Variants of a minibinder against Hypoxic response protein 1

The target was Hypoxic response protein 1 from Planctomycetia, possibly a single domain of it: MKLKDVMTTHVRGISADESVRNAAEAMSQMQVGSLPVFRDGKPIGIITDRDIVVRCVAAGLDCSQTPCRQAMTGELITLPETTDIEAAASAMEERQIRRLLVTGENYDIVGIVSVGDIAANSGSQKVCAELIERMSVPAEPVRFEAVQ

The starting minibinder, which served as the first reference: PNSFKFDGQTYVQTAEIKEDKEKYLLIVDVVDNNGNEYYVEVEQIGDVVFFFLNDKETKKFVANVSPFELESPEKLSFEQLYQVYQIFLERYR

In silico complex, binder last:
């Protein structure tokens, strides 16, 4: 089973500079809960309906003035649509990510896959356990010391 | 030699890291197991450092390899971008 067999299709992206309100309108029109976020033709994140609720509405921000880059999740990689779901699960575990974007033959974004999509379609208890463990691991930020 | 693994391939660095001061990113020339040539752009966008894989000949986007979250969106120095690259190598070698 490959990513193209389990992915959410009908993917329309949104610019990182567009408002969160525009993202919500696009989600409503397409009947989807998430959109890929682009900067200069490159995918840099995913914005979800949960992100909008938690990071904009609950935070008291004006959704018409808040850009998608402020509310999005940058935790993603891209994988080809021909990638086996088991290989995709291993990549998600290795990278500690919950969502990935799927590329087509021309490297265009053609789908979105979540941890739940992989788990629901996997026959392997190991894959399910790894995905559950991934959801529990907090991201550790990179730390620096300033130069001079 | 410096290398990393992604999507069933090993990518090996083939040249000294370059700084693109106009775009404010690092460029890392790499080759995969089959001899295909790419370059990786190491770029900070907001509070994340991204690793964009691009085809060397066509310059077309191929993949987003790994995100690295930062403590703040404050602009990194080139020295700090090199440090993120070293962390990436250690993590995904």
């Amino acid at each position: 089973m490959k990513l193209k067999d389990v992915m959410t299709t009908h993917v329309r992206g949104i610019s990182a500079d567009e408002s969160v309100r525009n993202a919500a309108e696009a989600m409503s029109q397409m009947q989807v809960g998430s959109l890929p976020v682009f900067r200069d033709g490159k995918p840099i994140g995913i914005i979800t309906d949960r992100d909008i609720v938690v990071r904009c509405v609950a935070a008291g921000l004006d959704c018409s003035q808040t850009p998608c880059r402020q509310a999005m999740t940058g935790e993603l990689i891209t994988l080809p649509e021909t990638t086996d779901i088991e290989a995709a699960a291993s990549a998600m575990e290795e990278r500690q990510i919950r969502r990935l974007l799927v590329t087509g033959e021309n490297y265009d974004i053609v789908g979105i896959v979540s941890v739940g999509d992989i788990a629901a379609n996997s026959g392997s208890q190991k894959v399910c356990a790894e995905l559950i463990e991934r959801m529990s691991v907090p991201a550790e930020p990179v730390r620096f010391e300033a130069v001079q | 030699p410096n290398s990393f693994k992604f999507d069933g391939q090993t990518y090996v660095q083939t040249a000294e890291i370059k700084e693109d001061k106009e775009k404010y990113l690092l460029i890392v020339d790499v080759v995969d197991n089959n001899g295909n040539e790419y370059y990786v752009e190491v770029e900070q966008i907001g509070d994340v450092v991204f690793f964009f894989l691009n085809d060397k000949e066509t310059k077309k986007f191929v993949a987003n390899v790994s995100p690295f979250e930062l403590e703040s969106p404050e602009k990194l120095s080139f020295e700090q971008l090199y440090q993120v690259y070293q962390i990436f190598l250690e993590r995904y070698r």

All structures and binding effects here were predicted by a model, so experiments might show something different.

Step 1 combined E79D, I87R and Y92L in the binder's helix. Glu79 had rested against target Val147, Ile87 had grazed target Val142, and Tyr92 had lain against target Glu94 and Arg95. With these edits, the binder ranked below the reference in predicted binding. It could not be placed reliably on the target, so no contacts explained the drop, and the edits were set aside.

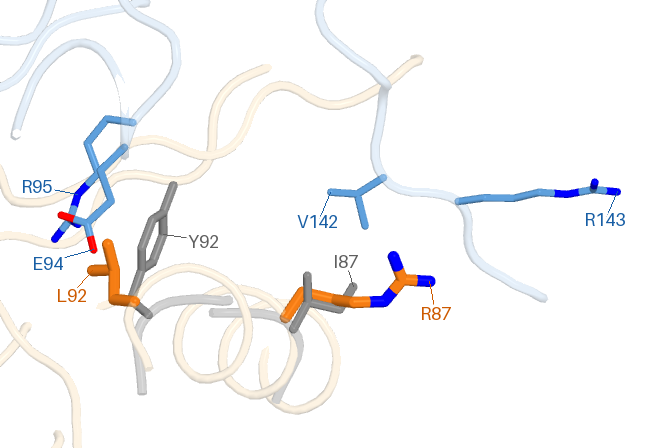
Y92L and I87R laid onto the reference pose near target Glu94, Arg95, Val142 and Arg143, with old side chains gray, new ones orange and target residues blue. Throughout, dashed lines are the polar contacts of just the one model drawn; the text follows the consensus of the predictions, so the two can differ.

Step 2 paired N64S with E71N. Asn64, in binder strand 7, had hydrogen-bonded to the backbone of target Pro43 and, through its own backbone, to target Thr78. Binder Glu71 had only brushed target Pro141, Val142 and Arg143. The predicted verdict was strongly destabilizing for binding, and neither edit was kept. No dependable binding mode emerged. Serine may have been too small to fill position 64, although E71N could also have contributed.

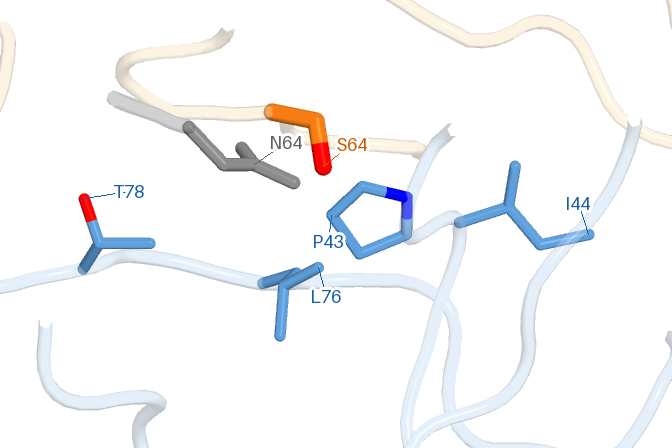
N64S with target Pro43, Ile44, Leu76 and Thr78.

Step 3 was Y92E, replacing the binder ring that lay against target Glu94 and Arg95. Against the reference, the variant roughly tied on predicted affinity and was not adopted. Glu92 formed a salt bridge with target Arg95, while binder Val65 lost its backbone hydrogen bond to that residue and binder Asn64 gained contact with target Ile77 and Thr78. The gains and losses plausibly cancelled.

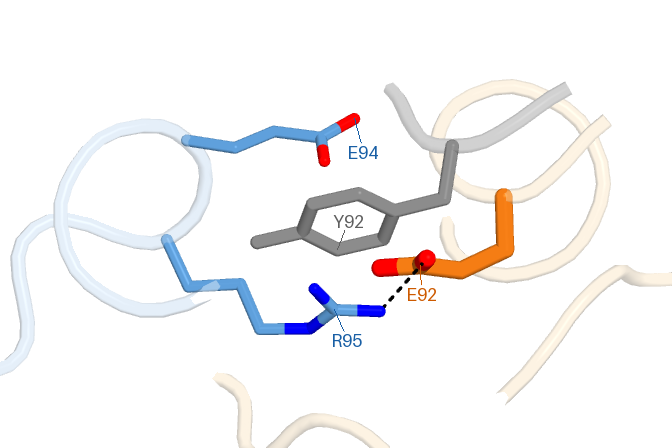
Y92E with target Glu94 and Arg95.

Step 4 tried E79D alone, shortening the binder side chain that reached target Val147. Making this edit left predicted binding about where it was, and the reference stood. Asp79 had no lasting contact with the target, suggesting that the old contact mattered little and that the drop in step 1 owed more to the other edits.

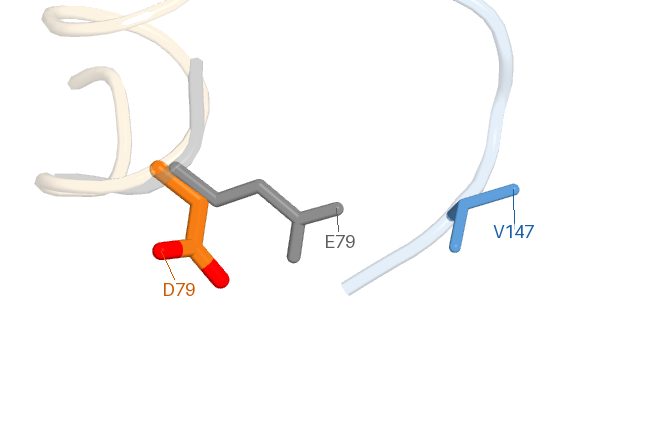
E79D with target Val147.

Step 5 made A63Y in binder strand 7, where alanine had lightly touched target Thr78. With A63Y, the binder ranked far below the reference in predicted binding, and alanine stayed. The model found no convincing placement for the variant. A bulky ring probably could not fit beside the stretch where the binder and target backbones paired.

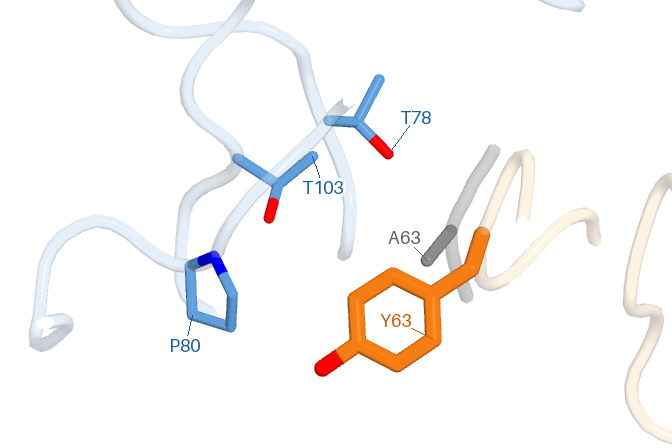
A63Y with target Thr78, Pro80 and Thr103.

Step 6 reversed a charge in binder strand 7 with E69K. Glu69 had sat against the similarly charged target Glu75 and shared a backbone hydrogen bond with target Val142. The edit was computed to be strongly stabilizing for binding, and the variant became the reference. Lys69 kept both contacts and added one with target Pro141, while binder Asn64 settled against target Ile77. No salt bridge appeared, but replacing repulsion with a complementary charge was the likely benefit.

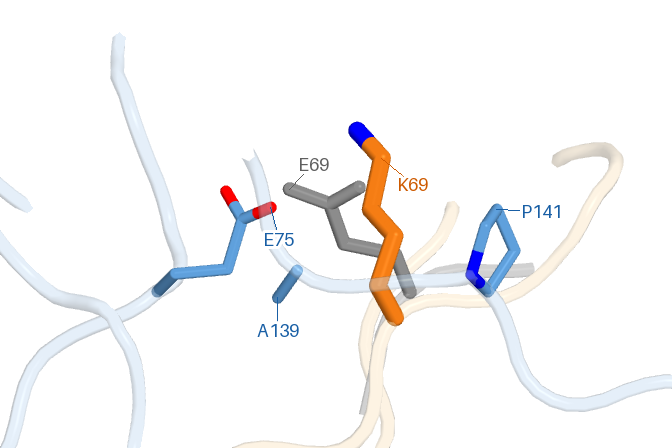
E69K with target Glu75, Ala139 and Pro141.

Step 7 was V62F, enlarging a binder strand 7 residue that leaned on target Tyr107. Against the reference, the variant lost on predicted affinity and was dropped. Phe62 still met that tyrosine, but binder Asn64 lost contact with target Ile77. The larger ring may have nudged the strand out of its preferred position.

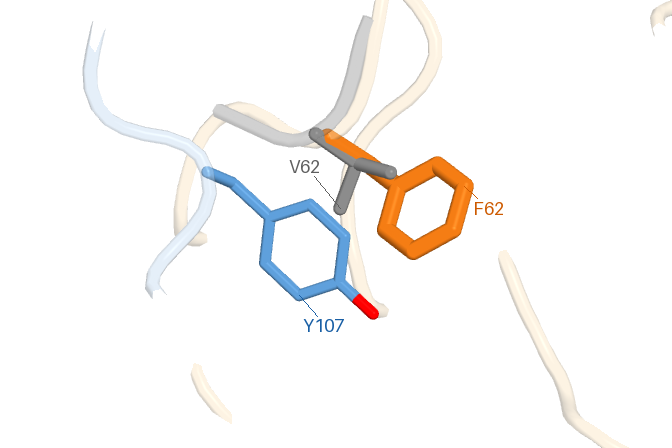
V62F with target Tyr107.

Step 8 combined F61Y, K69E and L70A. Binder Phe61 had touched target Lys42 and Pro43, Lys69 had met target Glu75, Pro141 and Val142, and Leu70 had rested on target Phe144. Making these edits lowered predicted binding, so none was kept. Tyr61 added a hydrogen bond to target Thr78, but Glu69 again put a negative charge near target Glu75, and Ala70 made no stable contact. Renewed repulsion probably contributed, given step 6, though the other effects could not be separated.

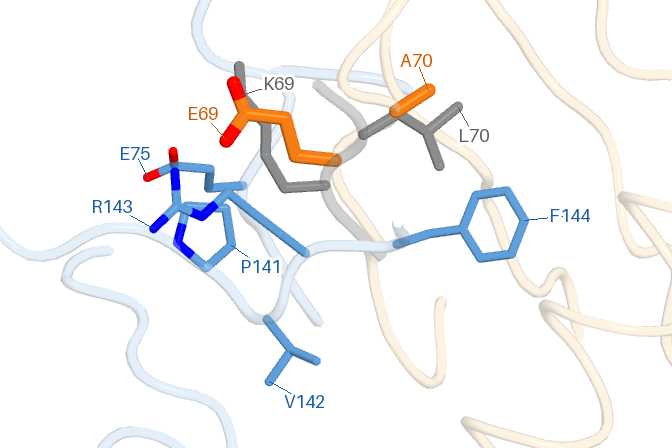
K69E and L70A with target Glu75, Pro141, Val142, Arg143 and Phe144.

Step 9 made F61M in a binder loop, removing the ring that touched target Lys42 and Pro43. With F61M, the binder was predicted to rank below the reference, which stayed in place. Met61 reached only Pro43 of that pair, and binder Lys69 slipped off target Glu75. Binder Lys60 gained contact with target Tyr107 and a salt bridge to target Asp108, apparently too little compensation. A flat ring may have covered this surface better than a flexible chain.

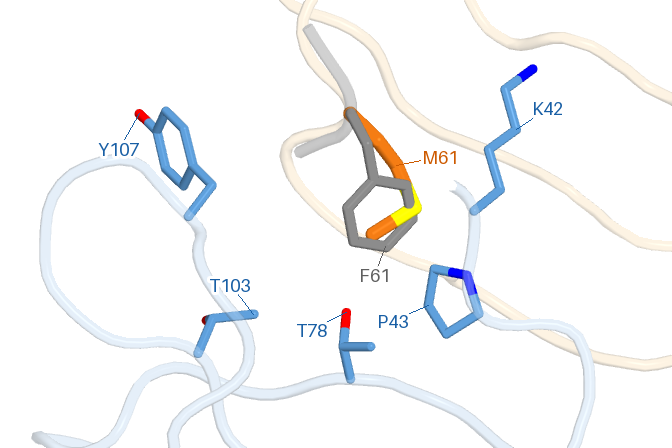
F61M with target Lys42, Pro43, Thr78, Thr103 and Tyr107.

Step 10 paired K18E with L76V. Binder Lys18 had made no persistent target contact, while binder Leu76 had lain against target Phe144. The predicted verdict was roughly neutral for binding, and the pair was not carried forward. Glu18 remained unengaged and Val76 still reached the target ring, although binder Asn64 lost touch with target Ile77. A smaller hydrophobic residue seemed adequate here.

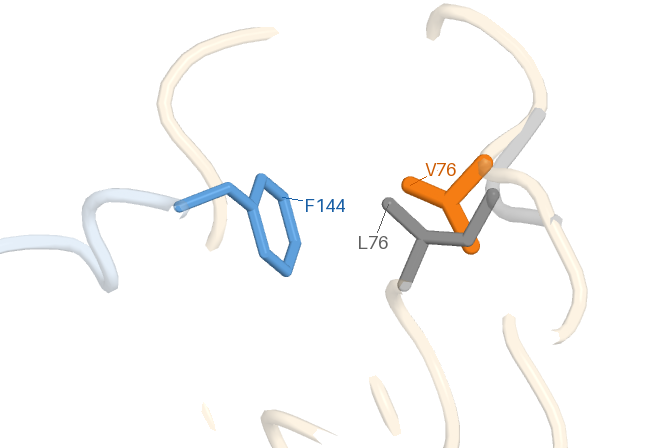
Binder edit L76V with target Phe144.

Step 11 was D7Q, at a binder loop residue lying against target Leu79 and Pro80. Against the reference, the variant lost on modelled affinity, so aspartate was retained. Gln7 touched the same residues, leaving the loss unexplained by contacts. Aspartate often stabilizes tight turns, which was one possible reason.

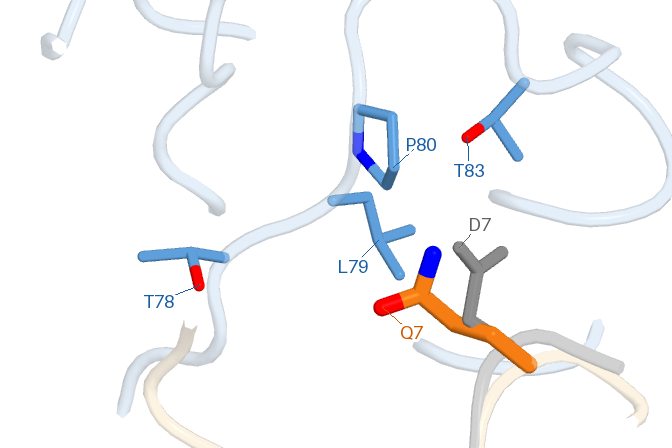
D7Q with target Thr78, Leu79, Pro80 and Thr83.

Step 12 changed binder strand 7 with N64V, S66A and P67S. Asn64 had hydrogen-bonded to target Pro43 and Thr78 and touched target Ile77. Ser66 had grazed target Ile77 and Arg95, and Pro67 had rested on target Glu75 and Leu76. Making these edits raised predicted binding, and the variant became the reference.

Val64 gave up the bond to target Pro43 but kept the backbone pairing and nestled against target Leu76, Ile77 and Thr78. Ala66 made only light contact, Ser67 hydrogen-bonded to the backbone of target Leu76, and the backbone of binder Lys5 bonded to target Arg95. Valine favors strands, and removing proline frees a backbone amide, so a better-formed strand was a plausible cause, though no single edit could be credited.

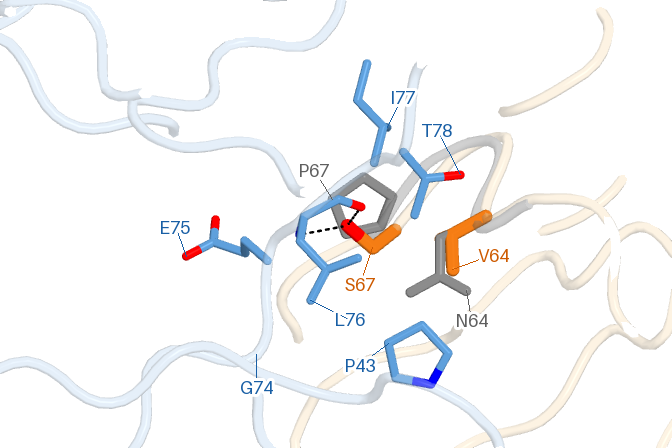
N64V and P67S with target Pro43, Gly74, Glu75, Leu76, Ile77 and Thr78.

Step 13 combined E43Q, V65W and E74S. Binder Glu43 had formed a salt bridge with target Arg39, the Val65 backbone had bonded to target Arg95, and binder Glu74 had lacked a regular partner. With these edits, the binder ranked far below the reference in predicted binding and was discarded. Its position on the target was too uncertain to interpret. Tryptophan may have crowded the paired strand, and losing the charge at position 43 may have added to the cost.

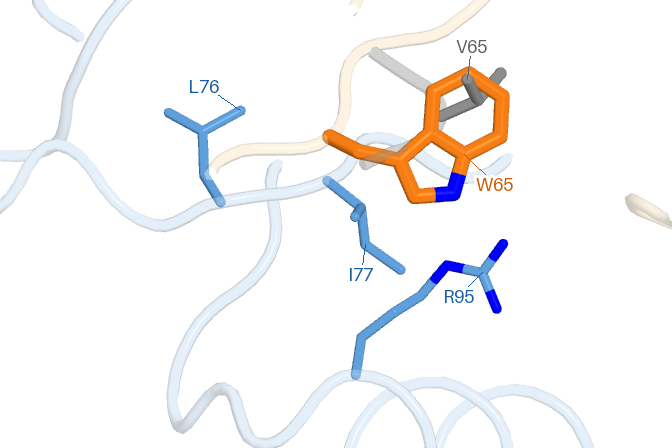
V65W laid onto the reference pose, with target Leu76, Ile77 and Arg95.

Step 14 paired K69D with Q83V. Binder Lys69 had lain along target Glu75 and Pro141 and bonded to the backbone of target Val142, while Gln83 had touched target Phe144. The pair was computed to be strongly destabilizing for binding and was not kept. Val83 preserved its contact, but Asp69 lost the lysine's interactions and placed a negative charge near target Glu75. Position 69 was the likelier cause, in line with the earlier glutamate variants.

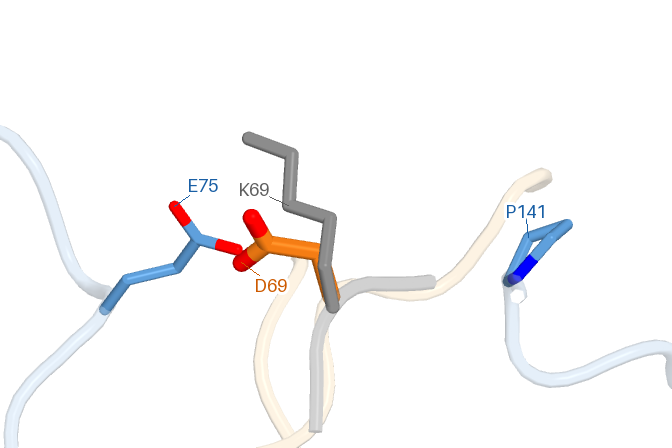
K69D with target Glu75 and Pro141.

Step 15 made A66Y and K69F. Binder Ala66 had skimmed target Leu76 and Ile77, and Lys69 had engaged target Glu75, Pro141 and Val142. Against the reference, the variant lost heavily on predicted affinity and was dropped. Tyr66 made only glancing contacts, and Phe69 kept only target Pro141, losing the backbone bond. Target Phe144 gained contact with binder Phe68 but lost binder Leu76. Either new ring could have displaced the strand, and the missing positive charge may also have mattered.

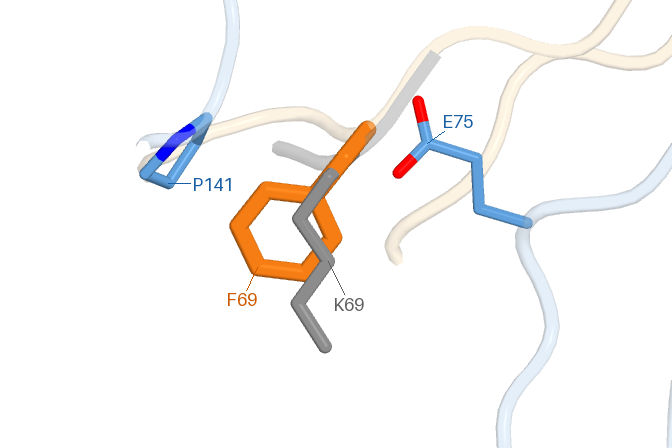
K69F with target Glu75 and Pro141.

Step 16 paired F52Y with L70N. Phe52, in binder strand 6, had covered target Lys42 and Ile44, and Leu70 had rested on target Phe144. Making these edits reduced predicted binding, so the reference stood. Tyr52 traded contact with target Ile44 for a hydrogen bond to the backbone of target Pro43, and Asn70 hardly reached the target. Binder Phe50 picked up target Leu76, while binder Lys69 lost target Pro141. The polar groups probably failed to repay the lost hydrophobic contact at one or both sites.

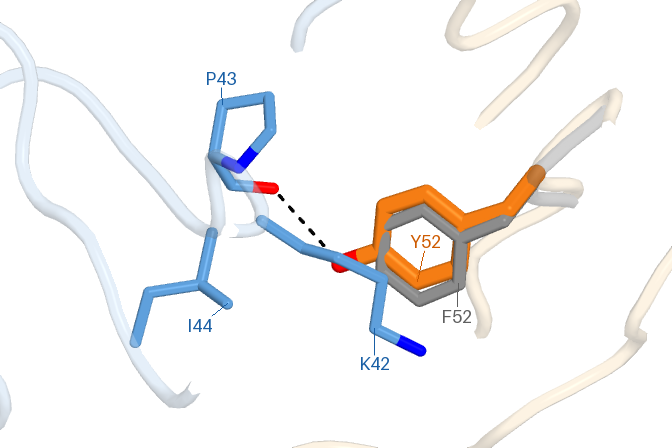
F52Y with target Lys42, Pro43 and Ile44.

Step 17 combined G46D and V48N. Gly46, in a binder loop, had made no lasting target contact, and Val48, in strand 6, had sat against target Gly74. With these edits, the binder ranked above the reference in predicted binding and replaced it. Asn48 kept that contact and hydrogen-bonded to target Glu75, while Asp46 just reached target Arg69. Binder Ser67 moved its hydrogen bond to the backbone of target Gly74 and touched target Glu75. Binder Val64 lost target Leu76, and binder Lys5 lost its bond to target Arg95. The added hydrogen bond and a loose charge attraction may both have helped, but neither edit was tested alone.

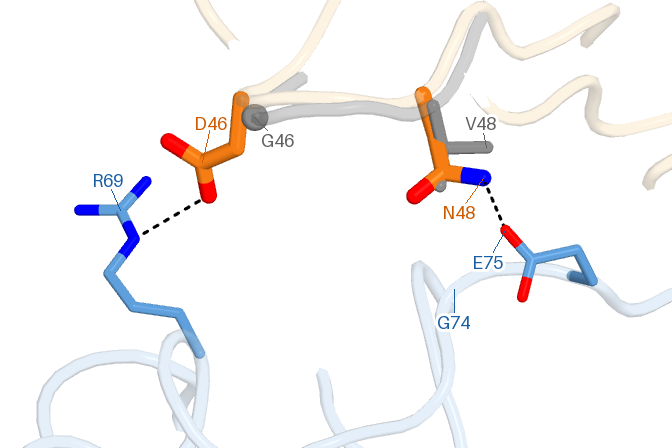
V48N and G46D with target Arg69, Gly74 and Glu75.

The best design overall came from step 17 and carried G46D, V48N, N64V, S66A, P67S and E69K. It ranked far above the start in predicted binding, with a confidently modelled interface. Its sequence was: PNSFKFDGQTYVQTAEIKEDKEKYLLIVDVVDNNGNEYYVEVEQIDDNVFFFLNDKETKKFVAVVASFKLESPEKLSFEQLYQVYQIFLERYR

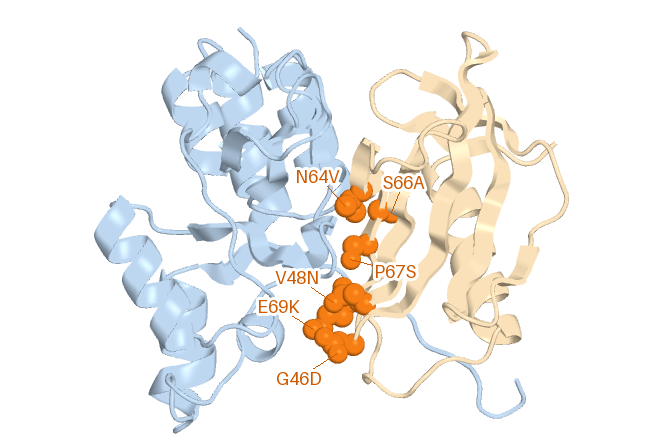
The whole final complex, with the target pale blue, the binder pale orange and side chains that differ from the start as orange spheres.

Overall, the predictions favored a binder whose strand 7 made backbone hydrogen bonds to target Thr78 and Val142 from positions 64 and 69. That strand did best with compact side chains: valine at 62, 64 and 65, alanine at 63 and 66, and serine at 67. The clearest single preference was lysine at 69, beside target Glu75. Binder Asn48, which bonded to the same glutamate, was favored together with Asp46.

Around the strand, the preferred design placed phenylalanines at 50, 52 and 61 over target Lys42, Pro43 and Ile44, aspartate at 7 beside target Leu79 and Pro80, and hydrophobic residues at 70, 76 and 84 near target Val142 and Phe144. Binder position 76 tolerated valine, 79 aspartate and 92 glutamate. The predictions argued against acidic residues at 69, aromatic rings at 62 or 63, methionine at 61 and glutamine at 7. On the weaker evidence of combined edits, they also disfavored rings at 65, 66 or 69, serine at 64, and added polarity at 52 or 70.